User: The target is a bacterial DUF3795 domain-containing protein.

Target sequence: MVNQELLAPCGLYCGVCGIYYASESGDENLKEKLALAYGDTPDKIKCKGCRSASPYWYCAVCGIKSCVIEKGYVGCHQCESFPCDKIDNYPIPAAKNNILRTIPLWRELGTEEFVRAEEKLFSCNNCGTMLFRGARKCRQCGTLKG

Starting minibinder: GDKYDKAIIKIVQELLKKGDISVSTMRTLIKILKKLLQAGNSKYFEEMSKLYFTLVRKLRAKVYDDDVEPQ

The predicted pose of the binder on its target:
Amino acid sequence: MVNQELLAPCGLYCGVCGIYYASESGDENLKEKLALAYGDTPDKIKCKGCRSASPYWYCAVCGIKSCVIEKGYVGCHQCESFPCDKIDNYPIPAAKNNILRTIPLWRELGTEEFVRAEEKLFSCNNCGTMLFRGARKCRQCGTLKG
Amino acid sequence: GDKYDKAIIKIVQELLKKGDISVSTMRTLIKILKKLLQAGNSKYFEEMSKLYFTLVRKLRAKVYDDDVEPQ
């Protein structure tokens, strides 16, 4: 069963999002690092999911999410215009690259298998602990993510 | 409104072109851009978003951190 609140329309599944991970775990050291990376303060690193009532501030105003909702889709994988100007103009280059990977994969696999694939991709190869997009090392065992 | 957003965009673009922006100025511009983006209905939303994250990357380059990357 997939938690619909974590099912970001752009394919950046919130279950492997650093902001969501830090918010749910309460890891204050990670919140400090993410604040620097996102231009924010640690107390603002809060998120209950992209589709939840309490998303991270950028997700609250995300044009991709509002576009998908207005069209009545679950995600961009259902849009024939993908990749569109909103994807091309996505302001975080590494995130844009992930969207370009995830949306075709979501379309190919369907939602449940897509989520499982993302969770497996962002699991530590050494200890199996859940990681997140953008993590350079496993926070449990220290293994570097290549 | 749109006139204010356009003026902020122009200022940030000129400062980025010059290439020598103080940490204090970058922090101020980042805060201003965040407020404008949170209003949520600017026709300049995408352009301001790009400038926001460009400034954040530039600021981060002055503070070393190798653990995480926005994605």

Expert: Every structure and binding outcome here is computed from modelled complexes, not measured.

User: What do the binder mutations Q to F at position 38, S to M at 49 and V to L at 68 do to predicted affinity?

Expert: They reduce it. In the binder's helices, F38 adds contact with target V61, while M49 trades a hydrogen bond to target Y58 for packing. In its tail, L68 keeps valine's contacts. Binder E46 also loses its hydrogen bond to target N89, so the extra bulk may cost polar contacts.

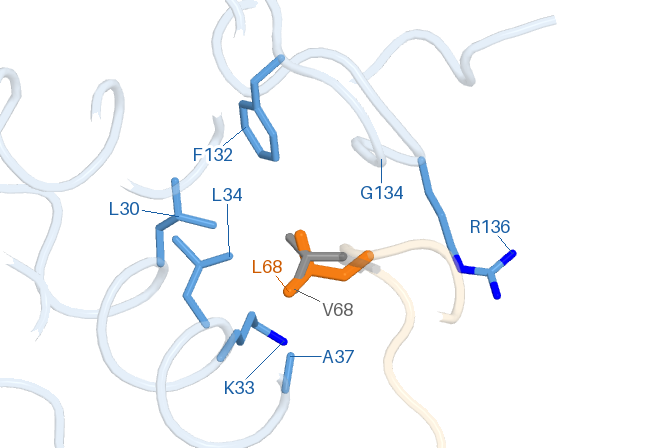
V to L at position 68 near target K33, L34 and F132, with the old side chain gray, the new one orange and target residues blue. Only one of the repeated predictions is pictured each time, with dashes for its possible hydrogen bonds; the discussion ignores those that don't recur across predictions.

User: Is E to Q at 46, V to T at 68 and E to K at 69 predicted to strengthen or weaken binding?

Expert: Neither; predicted binding stays about the same. Binder Q46 shifts its hydrogen bond from target N89 to the D85 backbone, and T68 retains only target F132. Binder K69 replaces a salt bridge to target R136 with a like-charge pairing, which suggests that bridge is dispensable.

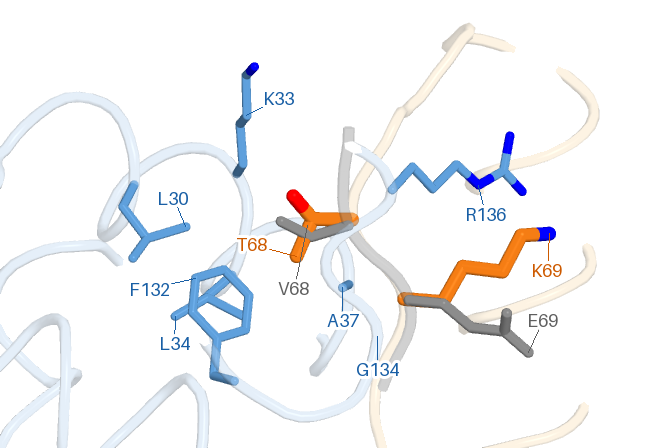
V to T at 68 and E to K at 69, near target F132, G134 and R136.

User: Is the variant with L to I at 37, V to A at 56 and Q to R at 71 a poorer binder than the running best?

Expert: No, it is predicted to bind better, and becomes the running best. Binder I37 still rests on target W57. Binder R71, ending the tail, gives up a hydrogen bond to target N98 and lies against L12, Y38, I92 and A95. The smaller A56 stays against target Y38 and may let the third helix settle closer, since binder Y52 now packs there too. No single mutation can be credited.

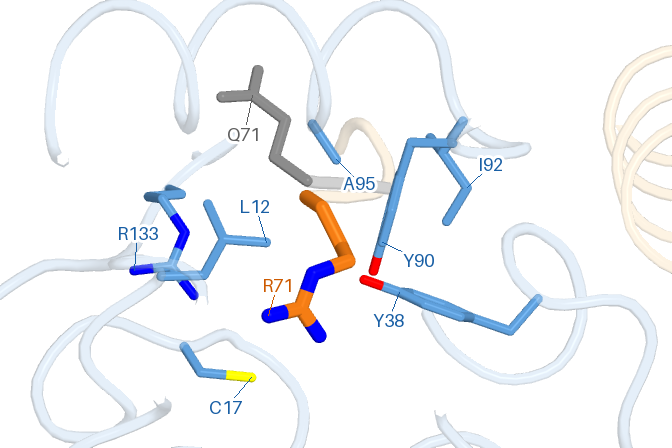
Q to R at 71, among target L12, Y38, I92 and A95.

User: Should T to E at 25, Y to K at 52 and R to Q at 71 be avoided?

Expert: Together, yes; predicted binding drops sharply. Binder position 25 makes no lasting contact, and Q71 resumes its original ones. Binder K52 keeps a hydrogen bond to the target Y38 backbone but loses the ring's packing against Y38, G39 and W57, a plausible cause.

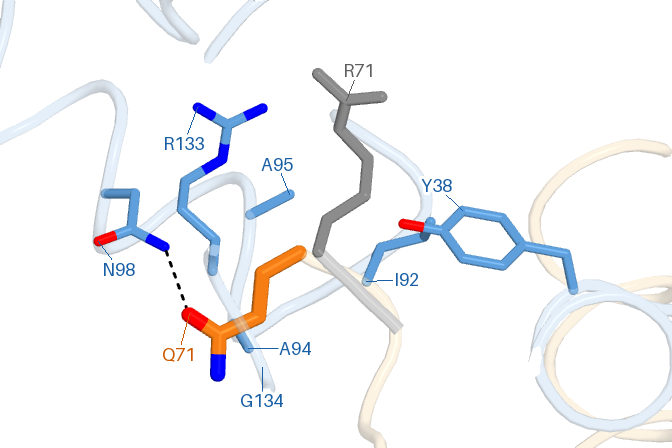
R to Q at 71, near target Y38, N98 and R133.

User: What do A to L at 56, Y to F at 64 and R to K at 71 do to affinity?

Expert: They greatly reduce predicted affinity. Binder F64 loses touch with target K33 and L36, and K71 leaves arginine's hydrophobic site without bonding to target N98. Binder L56 reaches target G39 while Y52 comes off target Y38, hinting at crowding.

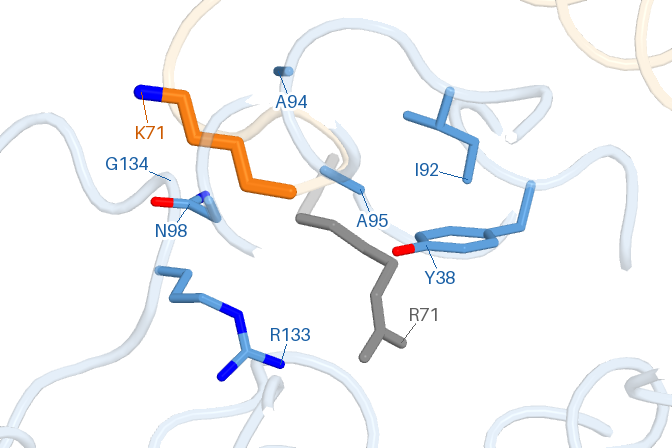
R to K at 71, near target A94, R133 and G134.

User: Is F to R at 45, F to L at 53 and R to I at 60 predicted to strengthen or weaken binding?

Expert: It is predicted to weaken it greatly, and the binder shifts position. All three lie in the third helix. Binder I60 adds contact with target Y38, but R45 only grazes target V61, whereas phenylalanine covered Y58 and V61. Binder L53 keeps target P91 and I92 but loses Y38 and Y58. This hydrophobic surface seems to suit broad rings.

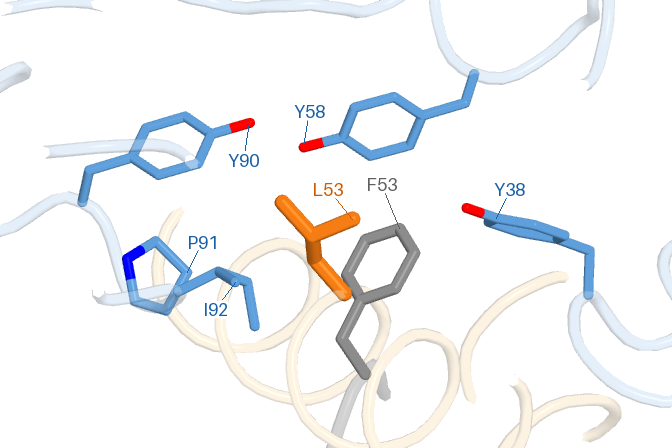
F to L at 53, near target Y38, Y58, P91 and I92.

User: Is the variant with K to R at 34, Q to E at 38 and Y to E at 52 a poorer binder than the running best?

Expert: Yes, far poorer in the prediction, with no reliable placement on the target. All three original residues touch target W57, and binder K34 also pairs with target D40. Adding negative charges near that aspartate could be unfavorable, but there are no trustworthy new contacts to check.

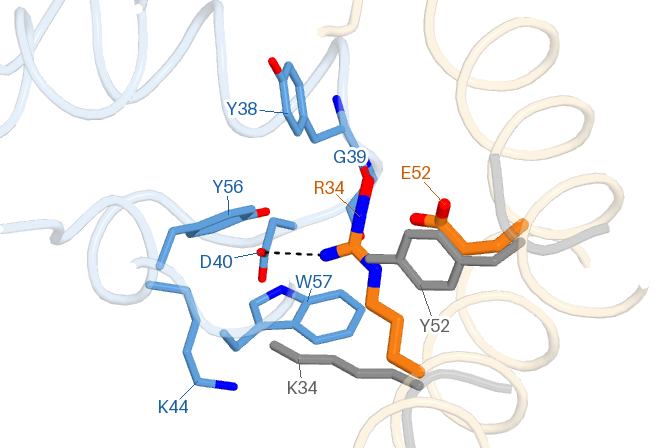
K to R at 34 and Y to E at 52, with target G39, D40 and W57.

User: Should Y to W at 52, F to E at 53 and P to D at 70 be avoided?

Expert: As a set, yes; predicted binding falls steeply. Binder W52 still packs well but loses the hydrogen bond to target G39. Binder E53 and D70 hardly reach the target, where their predecessors both lay against Y38. Carboxylates are probably poor substitutes on this nonpolar patch.

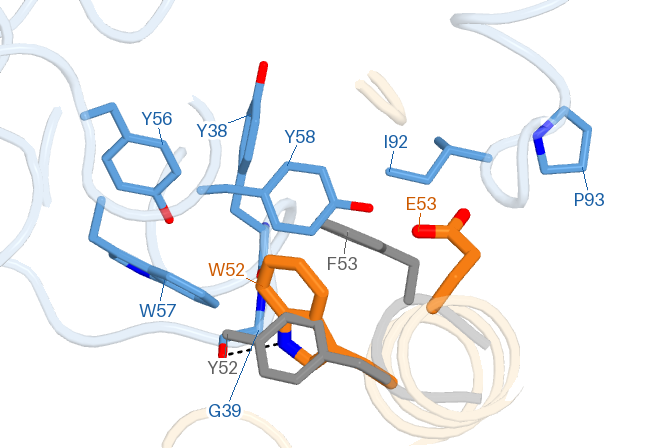
Y to W at 52 and F to E at 53, near target Y38, W57 and Y58.

User: What do A to F at 56, D to V at 66 and E to P at 69 do to affinity?

Expert: They reduce predicted affinity substantially. Binder V66 leaves target R136 for K33 and A37. Proline has no amide hydrogen, and binder P69 loses the backbone pairing with target G134. The bulky F56 may also displace binder Y52, which loses its packing on target Y38 and its bond to G39.

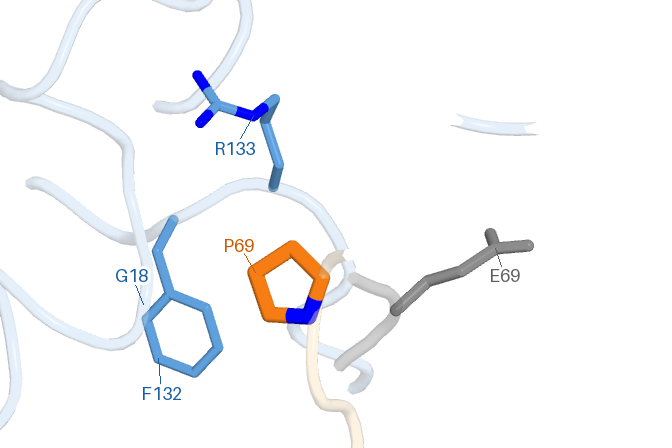
E to P at 69 near target F132 and R133, with the old binder overlaid on the new pose.

User: Is I to R at 30, K to R at 50 and Y to F at 52 predicted to strengthen or weaken binding?

Expert: It is predicted to weaken it considerably. Binder R30 gains a hydrogen bond to the target G39 backbone, but F52, lacking a hydroxyl, no longer bonds to target Y38 or G39. Binder R50 loses lysine's bond to target N89. Either loss could matter.

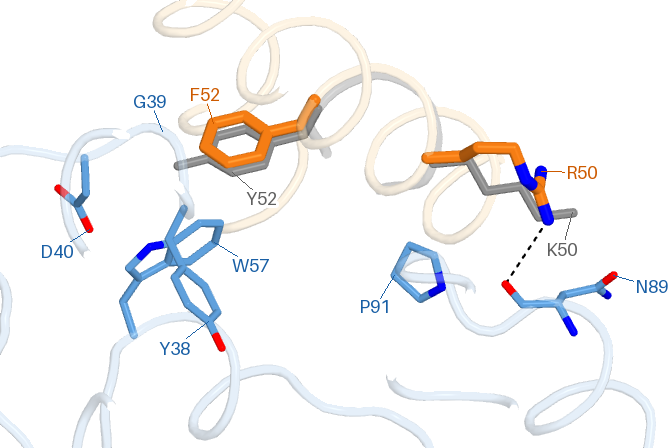
Y to F at 52 and K to R at 50, near target Y38, G39 and N89.

User: Is the variant with K to E at 34, F to W at 45 and R to F at 71 a poorer binder than the running best?

Expert: Yes, it is predicted to be poorer. Binder F71 keeps much of arginine's packing, but E34 forfeits the salt bridge to target D40. Binder W45 moves from target Y58 and V61 toward C62, G63, I64 and Y90, perhaps too large for the original site.

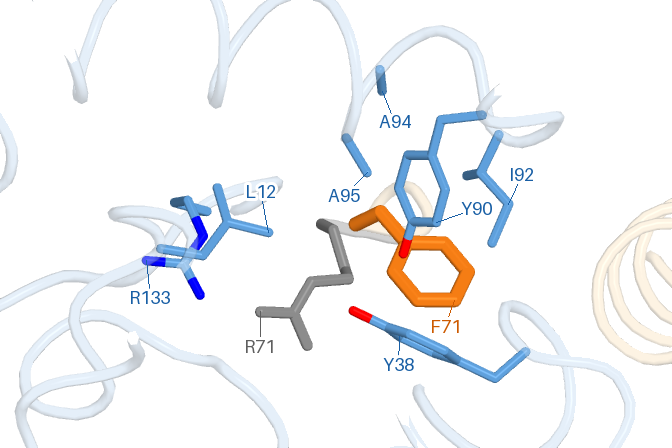
R to F at 71, near target Y38, I92 and A95.

User: Should F to Y at 45, D to W at 66 and P to M at 70 be avoided?

Expert: Not necessarily; they are predicted to be neutral, so the running best stays. Binder Y45 preserves the ring's packing and adds hydrogen bonds to target Y58, V61 and G63. Binder W66 loses a salt bridge but stays against target R136, and M70 extends proline's packing to target I92. Gains and losses may cancel.

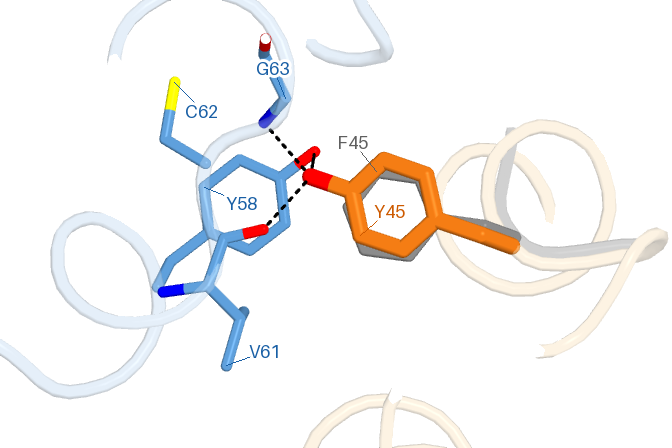
F to Y at 45, beside target Y58, V61 and G63.

User: What do A to T at 56, D to Y at 66 and E to D at 69 do to affinity?

Expert: They lower predicted affinity. Binder positions 66 and 69 both lose salt bridges to target R136, though each such loss has appeared in a neutral variant. With T56, binder Y52 again loses its packing on target Y38, so size at 56 is a suspect.

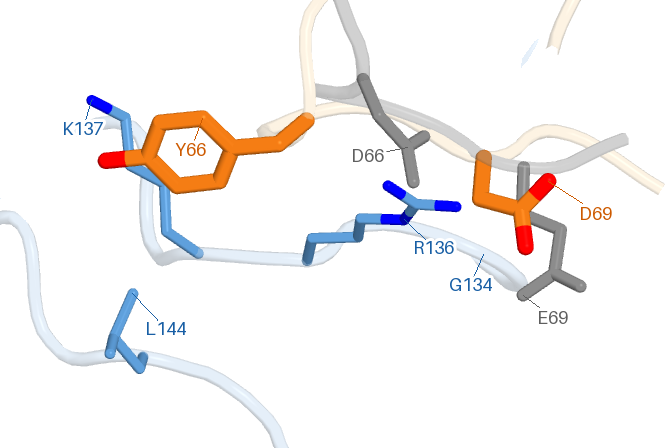
E to D at 69 and D to Y at 66, near target G134 and R136.

User: Is F to M at 53, D to Y at 67 and V to I at 68 predicted to strengthen or weaken binding?

Expert: It is predicted to weaken it severely, leaving no dependable bound structure. Binder I68 is a conservative change, but M53 removes a central ring, and Y67 cannot form aspartate's salt bridges to target K33 and K137. Those two are the likelier causes.

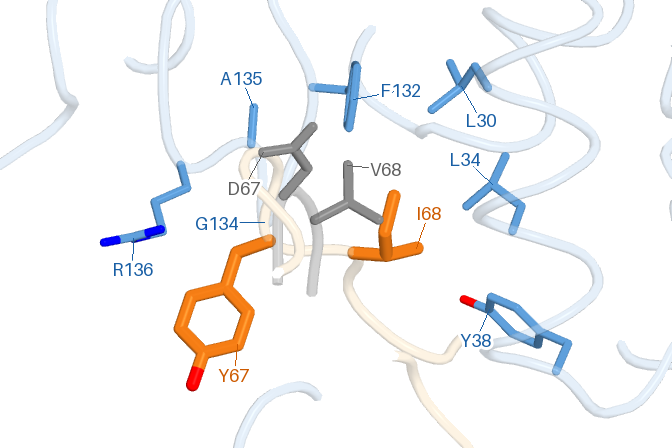
V to I at 68 and D to Y at 67, with target L34, F132 and R136.

User: Is the variant with N to K at 41, Y to G at 64 and R to Q at 71 a poorer binder than the running best?

Expert: No, it is predicted to bind better and becomes the running best. Binder K41 makes no stable contact, and G64 merely brushes target L36 where tyrosine packed on K33 and L36. Binder Q71 regains its bond to target N98 and removes a positive charge near R133. Glycine might help the tail turn, but the contacts do not settle the cause.

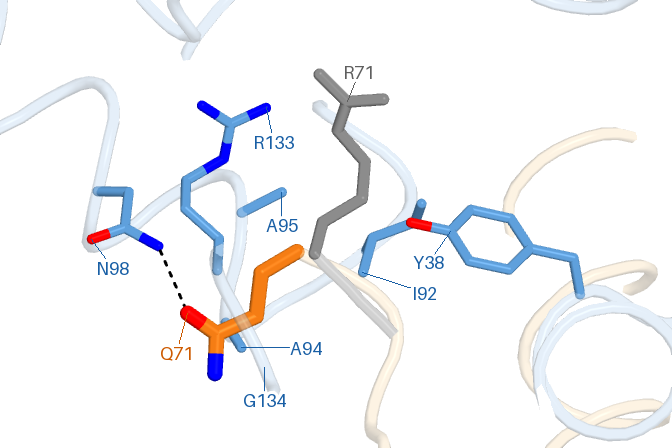
R to Q at 71, beside target A94, N98 and R133.

User: Should D to Q at 2, Y to K at 52 and D to L at 65 be avoided?

Expert: In combination, yes; predicted binding drops. Binder Q2 makes no steady contact, and L65 gains packing on target L36. Binder K52 keeps the hydrogen bonds to the target Y38 and G39 backbone but loses tyrosine's packing, suggesting those bonds alone are not enough.

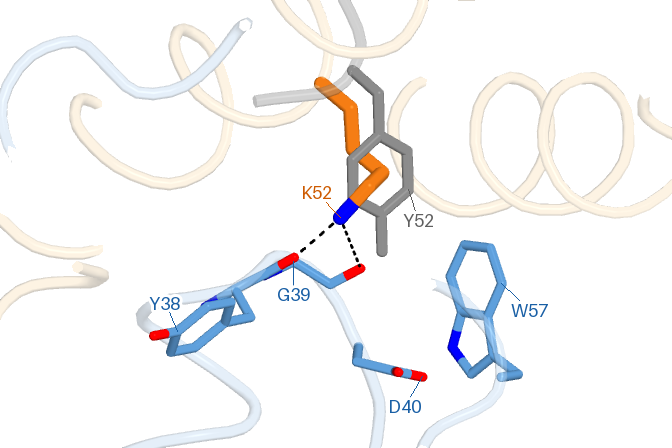
Y to K at 52, near target Y38, G39 and W57.

User: What do K to F at 34, Y to I at 52 and E to F at 69 do to affinity?

Expert: They cut predicted affinity sharply, and the binder cannot be placed with confidence. Binder F34 cannot form a salt bridge with target D40, and I52 has neither ring nor hydroxyl. The effect of F69, where the backbone paired with target G134, is unclear.

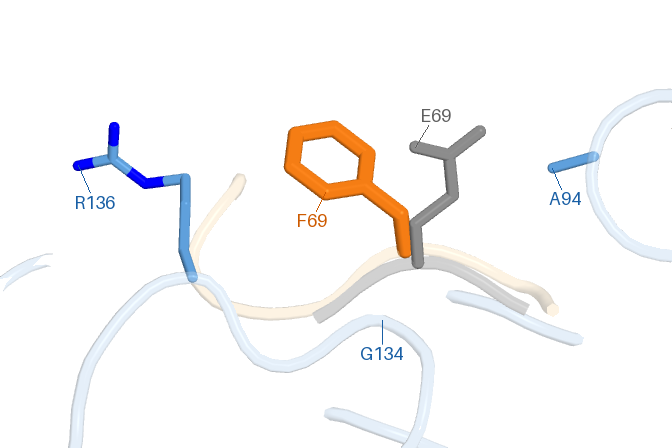
E to F at 69, with target A94, G134 and R136.

User: Which design is best overall, and what does this target want?

Expert: The best carries L to I at 37, N to K at 41, V to A at 56 and Y to G at 64, with position 71 back to Q. It is predicted to bind far better than the start, with a confidently modelled interface.

Final sequence: GDKYDKAIIKIVQELLKKGDISVSTMRTLIKILKKLIQAGKSKYFEEMSKLYFTLARKLRAKVGDDDVEPQ

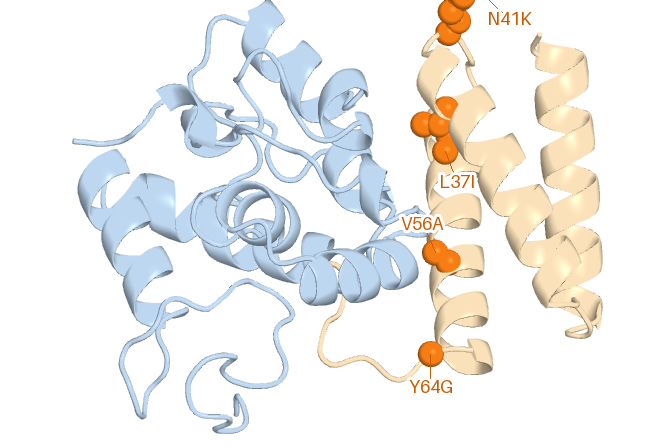
The final complex, with the target pale blue, the binder pale orange and side chains that differ from the start as orange spheres.

Since mutations come in groups, preferences at single positions are inferences. The predictions favor an aromatic core on the binder: F or Y at 45 against target Y58 and V61, Y52 for both packing and backbone hydrogen bonds at target Y38 and G39, and F53 against target Y38, Y58, P91 and I92. They also favor small A56, with K34 facing target D40 and K50 facing target N89.

In the binder's tail, they favor D67 pairing with target K33 and K137, backbone hydrogen bonds to target G134 and R136, a nonpolar residue at 70, and Q71 reaching target N98. They argue against replacing binder K34, Y52 or F53, adding bulk at 56, or putting charges on the target's hydrophobic patch.